Researcher: A loop lysine stands out at this site on the target, UniProt Q9LSS7.
The target sequence is: MGNTSDDDKILSYEDVVLRRSDLDILNGPIFLNDRVIEFYLSFLSTVHSSTTISLIPPSIAFWISNCPDTEYLKDFMKPLNLRDKDLLILPVNDNSNVEVAEGGLHWSLLVYYKEANTFVHHDSYMGVNRWSAKQLFKAVSPFVSNGDASYKECTDTPQQKNGYDCGVFLLATARVICEWFSSGGMKNRDELWFANVKETVPDLVNHLREEILALIKKLMSESVSK
The starting antibody Fv, numbered sequentially along each chain, is: VH: QVQLQESGPGLVKPSQTLSLTCSFSGFSLSTSGVSVGWIRQPSGKGLEWLAYIYWDDDKSYNPSLKSRLTISKDTSKNQVSLKITSVTAADTAVYFCARYPASTFDYWGQGTLVTVSS VL: DIQMTQSTSSLSASVGDRVTITCRASQGISNYLSWYQQKPGKAVKLLIYYASSLQSGVPSRFSGSGSGTDYTLTISSLQQEDFATYFCQQSYSTPYTFGQGTKLEIK

Predicted starting complex, target first:
Amino acid sequence: MGNTSDDDKILSYEDVVLRRSDLDILNGPIFLNDRVIEFYLSFLSTVHSSTTISLIPPSIAFWISNCPDTEYLKDFMKPLNLRDKDLLILPVNDNSNVEVAEGGLHWSLLVYYKEANTFVHHDSYMGVNRWSAKQLFKAVSPFVSNGDASYKECTDTPQQKNGYDCGVFLLATARVICEWFSSGGMKNRDELWFANVKETVPDLVNHLREEILALIKKLMSESVSK
Amino acid sequence: QVQLQESGPGLVKPSQTLSLTCSFSGFSLSTSGVSVGWIRQPSGKGLEWLAYIYWDDDKSYNPSLKSRLTISKDTSKNQVSLKITSVTAADTAVYFCARYPASTFDYWGQGTLVTVSS
Amino acid sequence: DIQMTQSTSSLSASVGDRVTITCRASQGISNYLSWYQQKPGKAVKLLIYYASSLQSGVPSRFSGSGSGTDYTLTISSLQQEDFATYFCQQSYSTPYTFGQGTKLEIK
Repeated sequence: MGNTSDDDKILSYEDVVLRRSDLDILNGPIFLNDRVIEFYLSFLSTVHSSTTISLIPPSIAFWISNCPDTEYLKDFMKPLNLRDKDLLILPVNDNSNVEVAEGGLHWSLLVYYKEANTFVHHDSYMGVNRWSAKQLFKAVSPFVSNGDASYKECTDTPQQKNGYDCGVFLLATARVICEWFSSGGMKNRDELWFANVKETVPDLVNHLREEILALIKKLMSESVSK
Repeated sequence: QVQLQESGPGLVKPSQTLSLTCSFSGFSLSTSGVSVGWIRQPSGKGLEWLAYIYWDDDKSYNPSLKSRLTISKDTSKNQVSLKITSVTAADTAVYFCARYPASTFDYWGQGTLVTVSS
Repeated sequence: DIQMTQSTSSLSASVGDRVTITCRASQGISNYLSWYQQKPGKAVKLLIYYASSLQSGVPSRFSGSGSGTDYTLTISSLQQEDFATYFCQQSYSTPYTFGQGTKLEIK
């Protein structure tokens, strides 16, 4: 990924520290890393500053999926107050092997919507992250529901056209769902955000790297002024 | 249930335009996430991807051939067409169409041989 | 362009043998690697996608593995109908490129 000679810190945003190599990732035809994903989820959290939305960082979602001890998981999950949230945005990664240093290679999105008591999995490369999403669902479900939450694979999720944009699809989908929720949420129980995602994400993905890069540069400029 | 079939001229003279049609059933190009592409194989040689067209009419071409290729679709007929201009003997190959969901060619046609010869 | 190399162009094996076919990419392709089976006069058949995911309708004796630049197709117990040419293909970035093929022949 980066190395010490080209990896200077360029921005501190909320709890995320971005580095010079993160700009190169956004410019290239390369996988988005955890830092870029966490940065933009954190930005969406700021833009949609609701106490009832939680956008979970990739590192937290990974830890939840892979925690072997149910008592530790309970103690970890209690302070998160997930039961009080109406919308949860959870990044999914296919790295389930904690012994492998390089982590997973495919990103997707798991979303919980309290009003429907349903987890929905959005995968831009269908079928790839189904097992990982199910593991995350099973780990999180007890902490958001009094009864059994439903699990759904959204088969209408926009599909990626290359091998490196899955993180971009994750972020675009998260953004569209946050906008849907902030605009009033469910009008039709059967549709949720699915039509909005289907209609908006393909075009958004074509520009999102450029938007994120411009956002980082803007924030860097504001940070120096301060 | 998913089936694709190529049709083409069989024989084409040098410098002419090669036109190919892929007719398919069991799916529609109006479905998000589905595209159809073209791959060719010269005799005894490897496979070479040519182009594909998405459900939203976006297109991608092999850069080495881009100036000679045109891909198009007719969603109502369940057809995708490929044109290759200014053909030479190097364009002699078996031409395949295939369905391309999510970065993979999951169903292929049987192929059609095109020979470029005077 | 990402080059895909299958170092072995031909393998001889007997029914019941375990066979491995290898594929190397010129750069990391993040498991965006598919395996195809080609028989003369027949439609090409997808076997494996995303390095290790088995396509629907493909027998479980086929499996895929690998990561980064190095990938492997395994046939655990070779059947008469498995004699064919096998291609790998990267779908990480355009142009999508194929290995040269490995022809599996009866011994």

Modeller: Every structure here is predicted, and every binding outcome is computed from it rather than measured.

Researcher: Does the mutant with methionine in place of heavy-chain Val34 and glycine in place of heavy-chain Ser35 hold the target more tightly?

Modeller: Seemingly not; its predicted grip stays equally poor. Neither it nor the starting antibody settles into a reliable position.

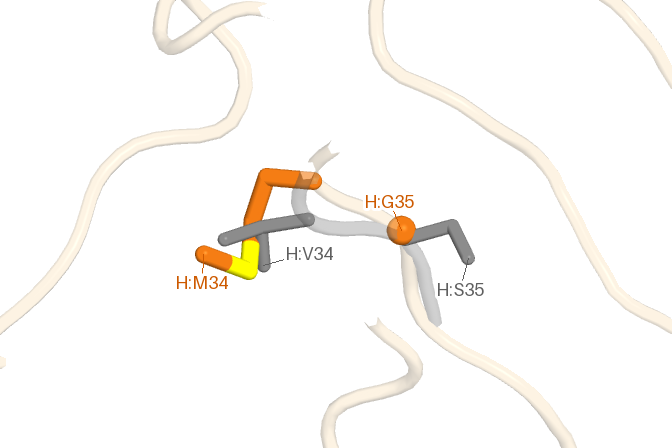
Heavy-chain Met34 and Gly35, with old side chains gray and new ones orange; target residues, blue elsewhere, are too distant to draw. In every panel, a dashed line is a polar contact in that particular model; the description keeps to bonds found in a majority of the models.

Researcher: Will binding weaken with glycine in place of heavy-chain Ser35, tyrosine in place of heavy-chain Asp56 and arginine in place of light-chain Gly28?

Modeller: No, it is predicted to stay just as poor, with the docking still uncertain.

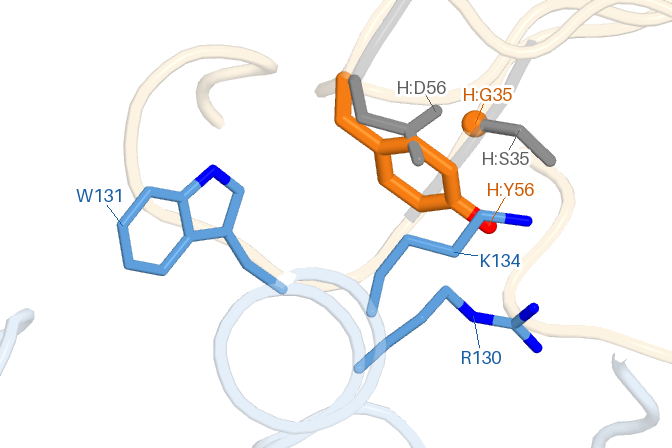
Heavy-chain Tyr56 and Gly35, with the old binder overlaid on the new pose, and target Arg130, Trp131 and Lys134.

Researcher: Tyrosine in place of heavy-chain Ser32, glycine in place of heavy-chain Ser35 and arginine in place of light-chain Gly28 leave binding about equal. True or false?

Modeller: True, it is computed to be equally poor. There are no trustworthy contacts to interpret.

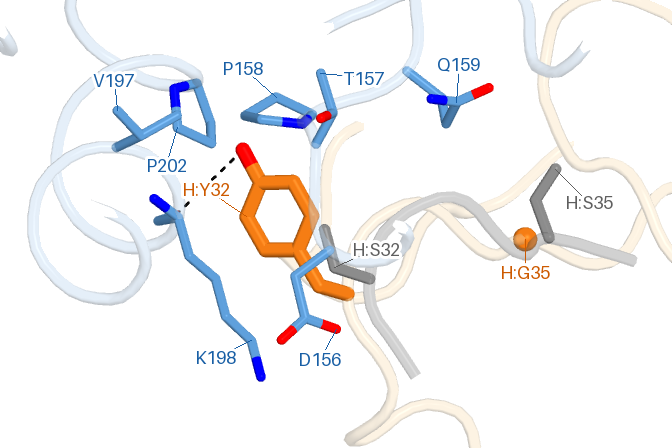
Heavy-chain Tyr32 and Gly35, with target residues including Asp156, Gln159 and Lys198.

Researcher: Briefly: glycine in place of heavy-chain Ser35, plus light-chain arginine in place of Gly28, threonine in place of Ser30 and aspartate in place of Thr94?

Modeller: They greatly improve predicted binding, and this mutant becomes the parent sequence. The antibody now docks convincingly. Light-chain Arg28 forms a salt bridge with target Glu102, and light-chain Thr30 grazes target Gly104 and Gly163. The other two make no lasting contact. Charge pairing plausibly helps, but Arg28 also appears in mutants that dock poorly, so no single substitution earns the credit.

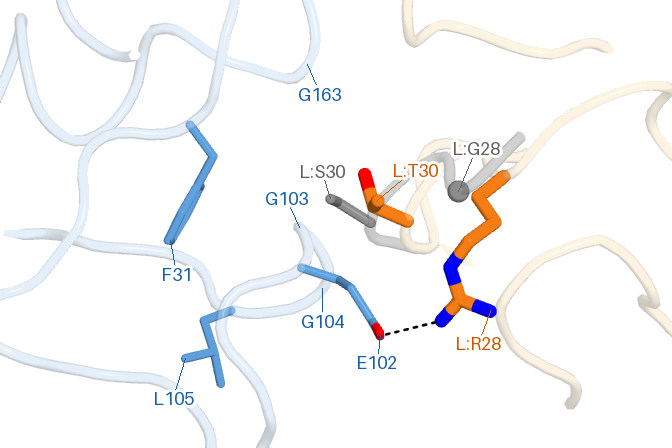
Light-chain Thr30 and Arg28, with target residues including Glu102, Gly104 and Gly163.

Researcher: Does histidine in place of heavy-chain Ala102 tighten the hold?

Modeller: Seemingly not; the modelled grip loosens. This CDR-H3 alanine rests against target Tyr125. Histidine keeps that contact, adds a backbone hydrogen bond to it and reaches target Met126 and Gln159. Hydrogen bonds also appear elsewhere, but light-chain Tyr49 loses target Met126 and Val128. The bulkier ring may shift the antibody off that hydrophobic patch.

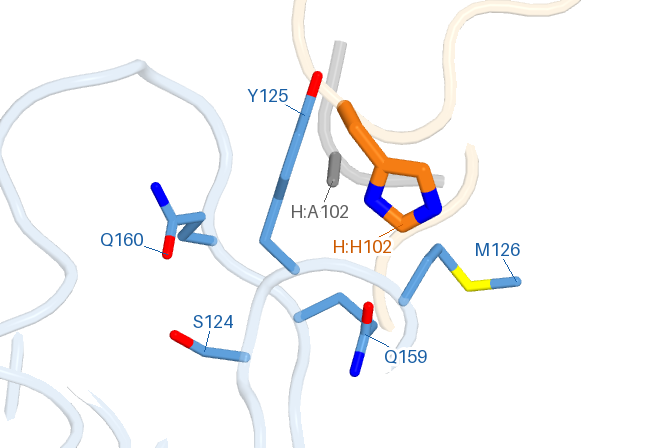
Heavy-chain His102, with target residues including Tyr125, Met126 and Gln159.

Researcher: Will the target be bound less tightly with leucine in place of heavy-chain Tyr100?

Modeller: No, far more tightly in the prediction, so leucine is carried forward. Neither residue steadily touches the target. Nearby, heavy-chain Ser103 gains a hydrogen bond to target Tyr125 and contact with target Lys161, while heavy-chain Asp56 loses its salt bridge to that lysine. The benefit seems indirect, perhaps through how CDR-H3 settles in this particular sequence.

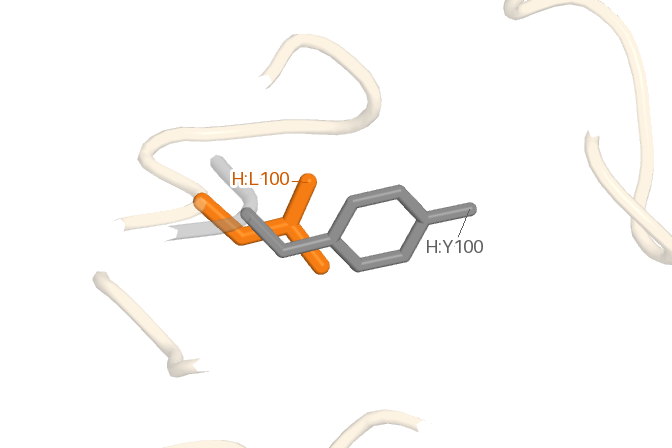
Leucine in place of heavy-chain Tyr100, with no target residue near enough to draw.

Researcher: Phenylalanine in place of heavy-chain Tyr54, tyrosine in place of heavy-chain Leu100 and threonine in place of light-chain Asp94 leave binding about equal. True or false?

Modeller: Probably false; predicted binding looks worse, so the parent sequence stays. Either ring at heavy-chain 54 lies against target Lys161, which the restored Tyr100 now touches too. Light-chain 94 remains unengaged, and heavy-chain Thr104 loses its hydrogen bond to target Tyr125. These contacts single out no culprit.

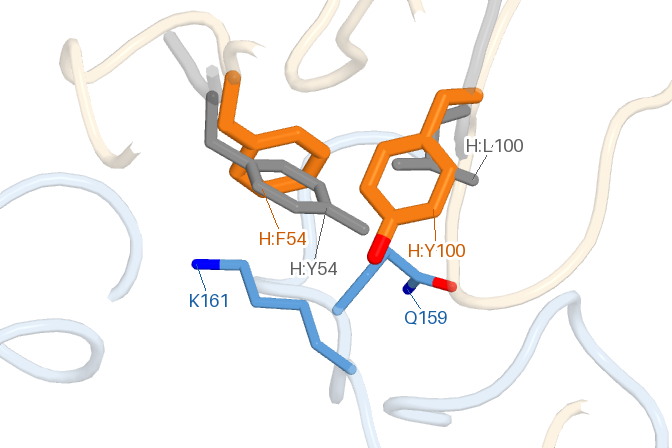
Heavy-chain Phe54 and Tyr100, with target Gln159 and Lys161.

Researcher: Briefly: tyrosine in place of heavy-chain Leu100, lysine in place of light-chain Asn31 and threonine in place of light-chain Asp94?

Modeller: No appreciable effect on computed binding, and none is kept. Heavy-chain Tyr100 meets target Lys161, while light-chain Lys31 gives up asparagine's contact with target Leu105. Heavy-chain Trp55 leaves target Pro202, and heavy-chain Thr104 again loses its hydrogen bond. Gains and losses may cancel.

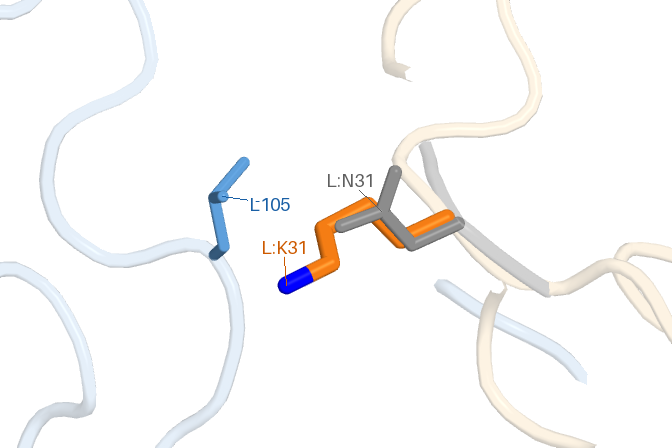
Light-chain Lys31, with target Leu105.

Researcher: Does phenylalanine in place of light-chain Tyr92 give a tighter hold?

Modeller: Seemingly not; the predicted grip stays similar, and tyrosine remains. Both CDR-L3 residues sit against target Gly163 and Tyr164 and make a backbone-to-backbone hydrogen bond with that glycine. The hydroxyl therefore looks dispensable.

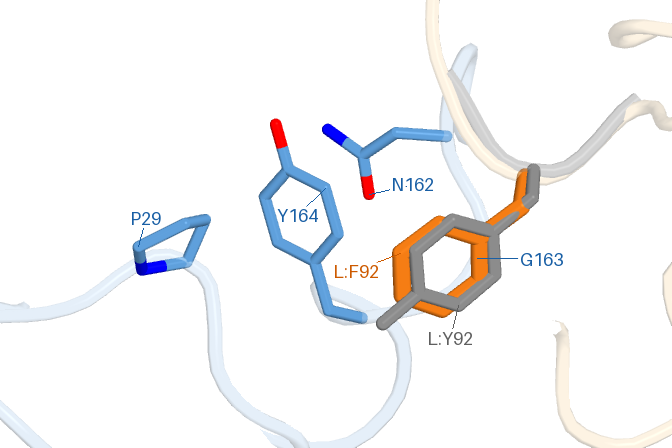
Light-chain Phe92, with target Pro29, Asn162, Gly163 and Tyr164.

Researcher: Will glutamate in place of light-chain Asp94 weaken binding?

Modeller: No, it is expected to be about equally tight, and the parent sequence stands. Aspartate has no stable contact, and the longer glutamate only brushes target Lys161, without a salt bridge. Heavy-chain Trp55 loses target Pro202.

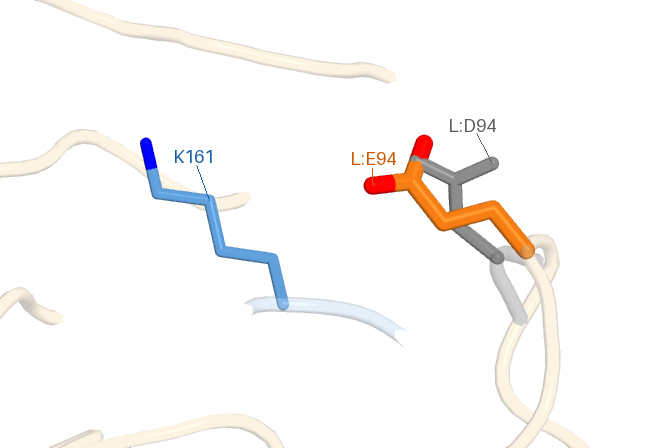
Light-chain Glu94, with target Lys161.

Researcher: A mutant with tyrosine in place of heavy-chain Leu100, histidine in place of light-chain Asn31 and glutamate in place of light-chain Asp94 matches the parent sequence. True or false?

Modeller: False; it is predicted to bind slightly better, and all three are kept. Light-chain His31 retains contact with target Leu105 and adds target Glu102, which light-chain Ser67 also meets. Heavy-chain Tyr100 lies against target Lys161, while light-chain Glu94 has no steady partner. The additions may outweigh the same heavy-chain Trp55 and Thr104 losses seen earlier, though the credit belongs to the combination.

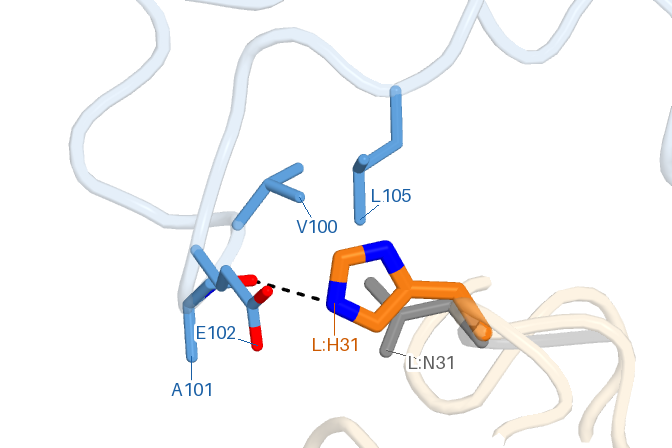
Light-chain His31, with target Val100, Ala101, Glu102 and Leu105.

Researcher: Briefly: lysine in place of heavy-chain Asp57 and alanine in place of light-chain Ser34?

Modeller: No real change in modelled binding, so neither is adopted. Neither position engages the target before or after, which may explain why the charge reversal is tolerated. Elsewhere, hydrogen bonds to target Tyr125 appear as some packing against target Met126, Leu105 and Glu102 disappears.

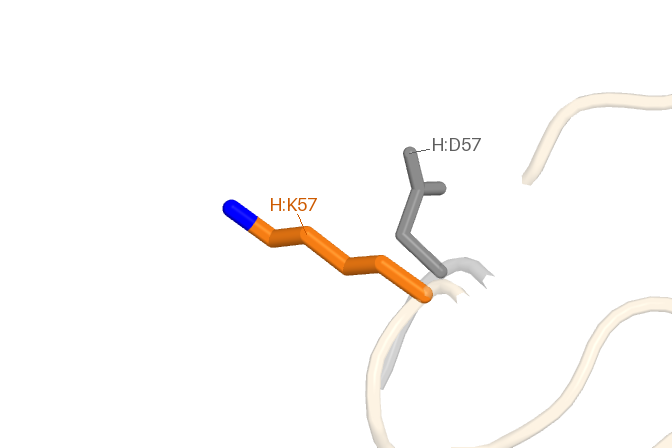
Heavy-chain Lys57, with no target residue near enough to draw.

Researcher: Does alanine in place of light-chain Ser34 tighten the hold by itself?

Modeller: Seemingly not; the computed grip stays similar, and serine remains. Neither residue makes steady contact. Other positions gain hydrogen bonds to target Lys198, Tyr125 and Met126 but lose some packing, apparently an even trade.

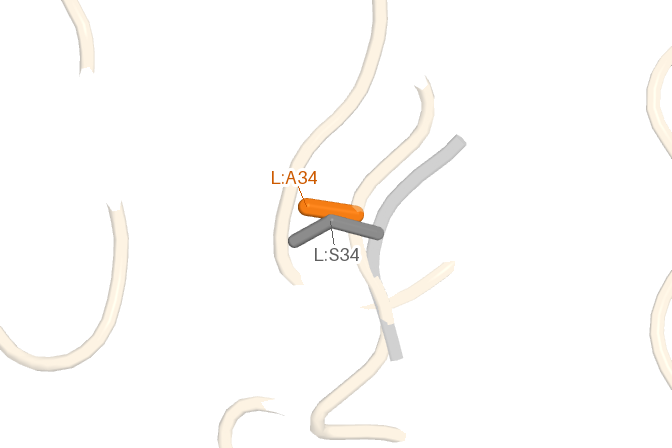
Light-chain Ala34, with no target residue near enough to draw.

Researcher: Will binding loosen with serine in place of heavy-chain Gly33 and threonine in place of light-chain Ala51?

Modeller: No, it is predicted to tighten slightly, and both join the parent sequence. Where glycine has no lasting contact, the CDR-H1 serine nestles against target Asp156 and hydrogen-bonds through both backbone and hydroxyl. Light-chain 51 stays unengaged. Serine seems the likelier contributor, although no mutant separates the two.

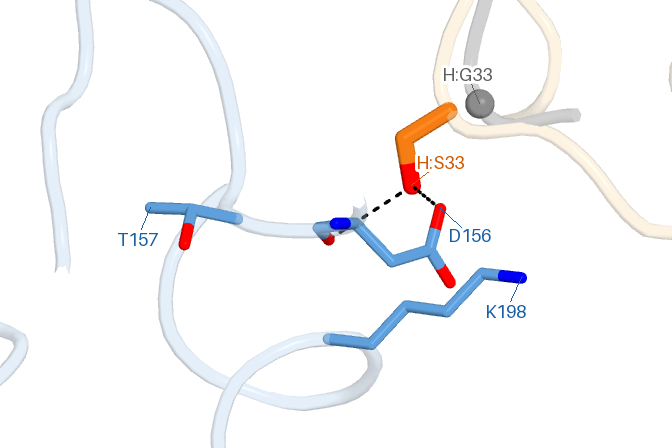
Heavy-chain Ser33, with target Asp156, Thr157 and Lys198.

Researcher: Lysine in place of heavy-chain Asp57, asparagine in place of light-chain His31 and alanine in place of light-chain Ser34 leave binding about equal. True or false?

Modeller: True in the prediction, so none is carried forward. Asparagine touches target Leu105 as histidine does, and the other two positions still lack steady contacts. Heavy-chain Thr104 regains its hydrogen bond to target Tyr125 without evident benefit.

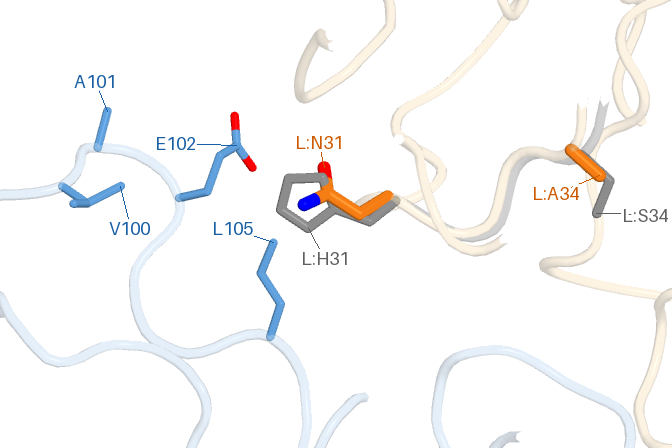
Light-chain Asn31 and Ala34, with target Val100, Ala101, Glu102 and Leu105.

Researcher: Which design is best overall?

Modeller: The one with heavy-chain Ser33 and Gly35 and light-chain Arg28, Thr30, His31, Thr51 and Glu94, with heavy-chain Tyr100 restored. It is predicted to bind far better than the start, through a confidently modelled interface.
Its sequence is: VH: QVQLQESGPGLVKPSQTLSLTCSFSGFSLSTSSVGVGWIRQPSGKGLEWLAYIYWDDDKSYNPSLKSRLTISKDTSKNQVSLKITSVTAADTAVYFCARYPASTFDYWGQGTLVTVSS VL: DIQMTQSTSSLSASVGDRVTITCRASQRITHYLSWYQQKPGKAVKLLIYYTSSLQSGVPSRFSGSGSGTDYTLTISSLQQEDFATYFCQQSYSEPYTFGQGTKLEIK

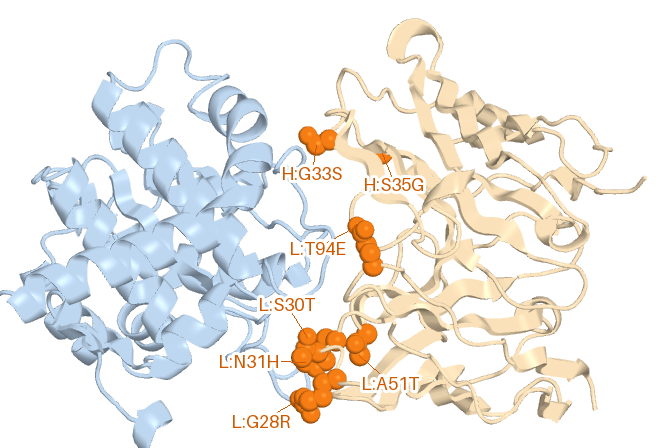
The whole final complex, with the target pale blue, the antibody pale orange and side chains differing from the start as orange spheres.

Researcher: What does this target want from a binder?

Modeller: The predictions favor aromatic rings and a negative charge around target Lys161. Heavy-chain Tyr52, Tyr54 and Tyr100 flank it, heavy-chain Asp58 supplies a salt bridge, and light-chain Tyr96 hydrogen-bonds to its backbone. Leucine also serves at heavy-chain 100, where the preference seems to depend on the rest of the sequence.

They favor small residues beside target Tyr125: heavy-chain Ala102 for packing, and heavy-chain Ser103 and light-chain Ser91 for hydrogen bonds. Light-chain Tyr49 and Tyr50 cover the target's Tyr125, Met126 and Val128 patch, while light-chain Tyr32 and either tyrosine or phenylalanine at light-chain 92 meet target Gly163. A small polar residue at heavy-chain 33 appears to suit target Asp156. Light-chain Arg28 belongs to the combination that establishes docking, although its salt bridge is absent from the final interface.

The predictions argue against histidine, and perhaps other bulky residues, at heavy-chain 102, and against adding hydrogen bonds at the expense of existing packing.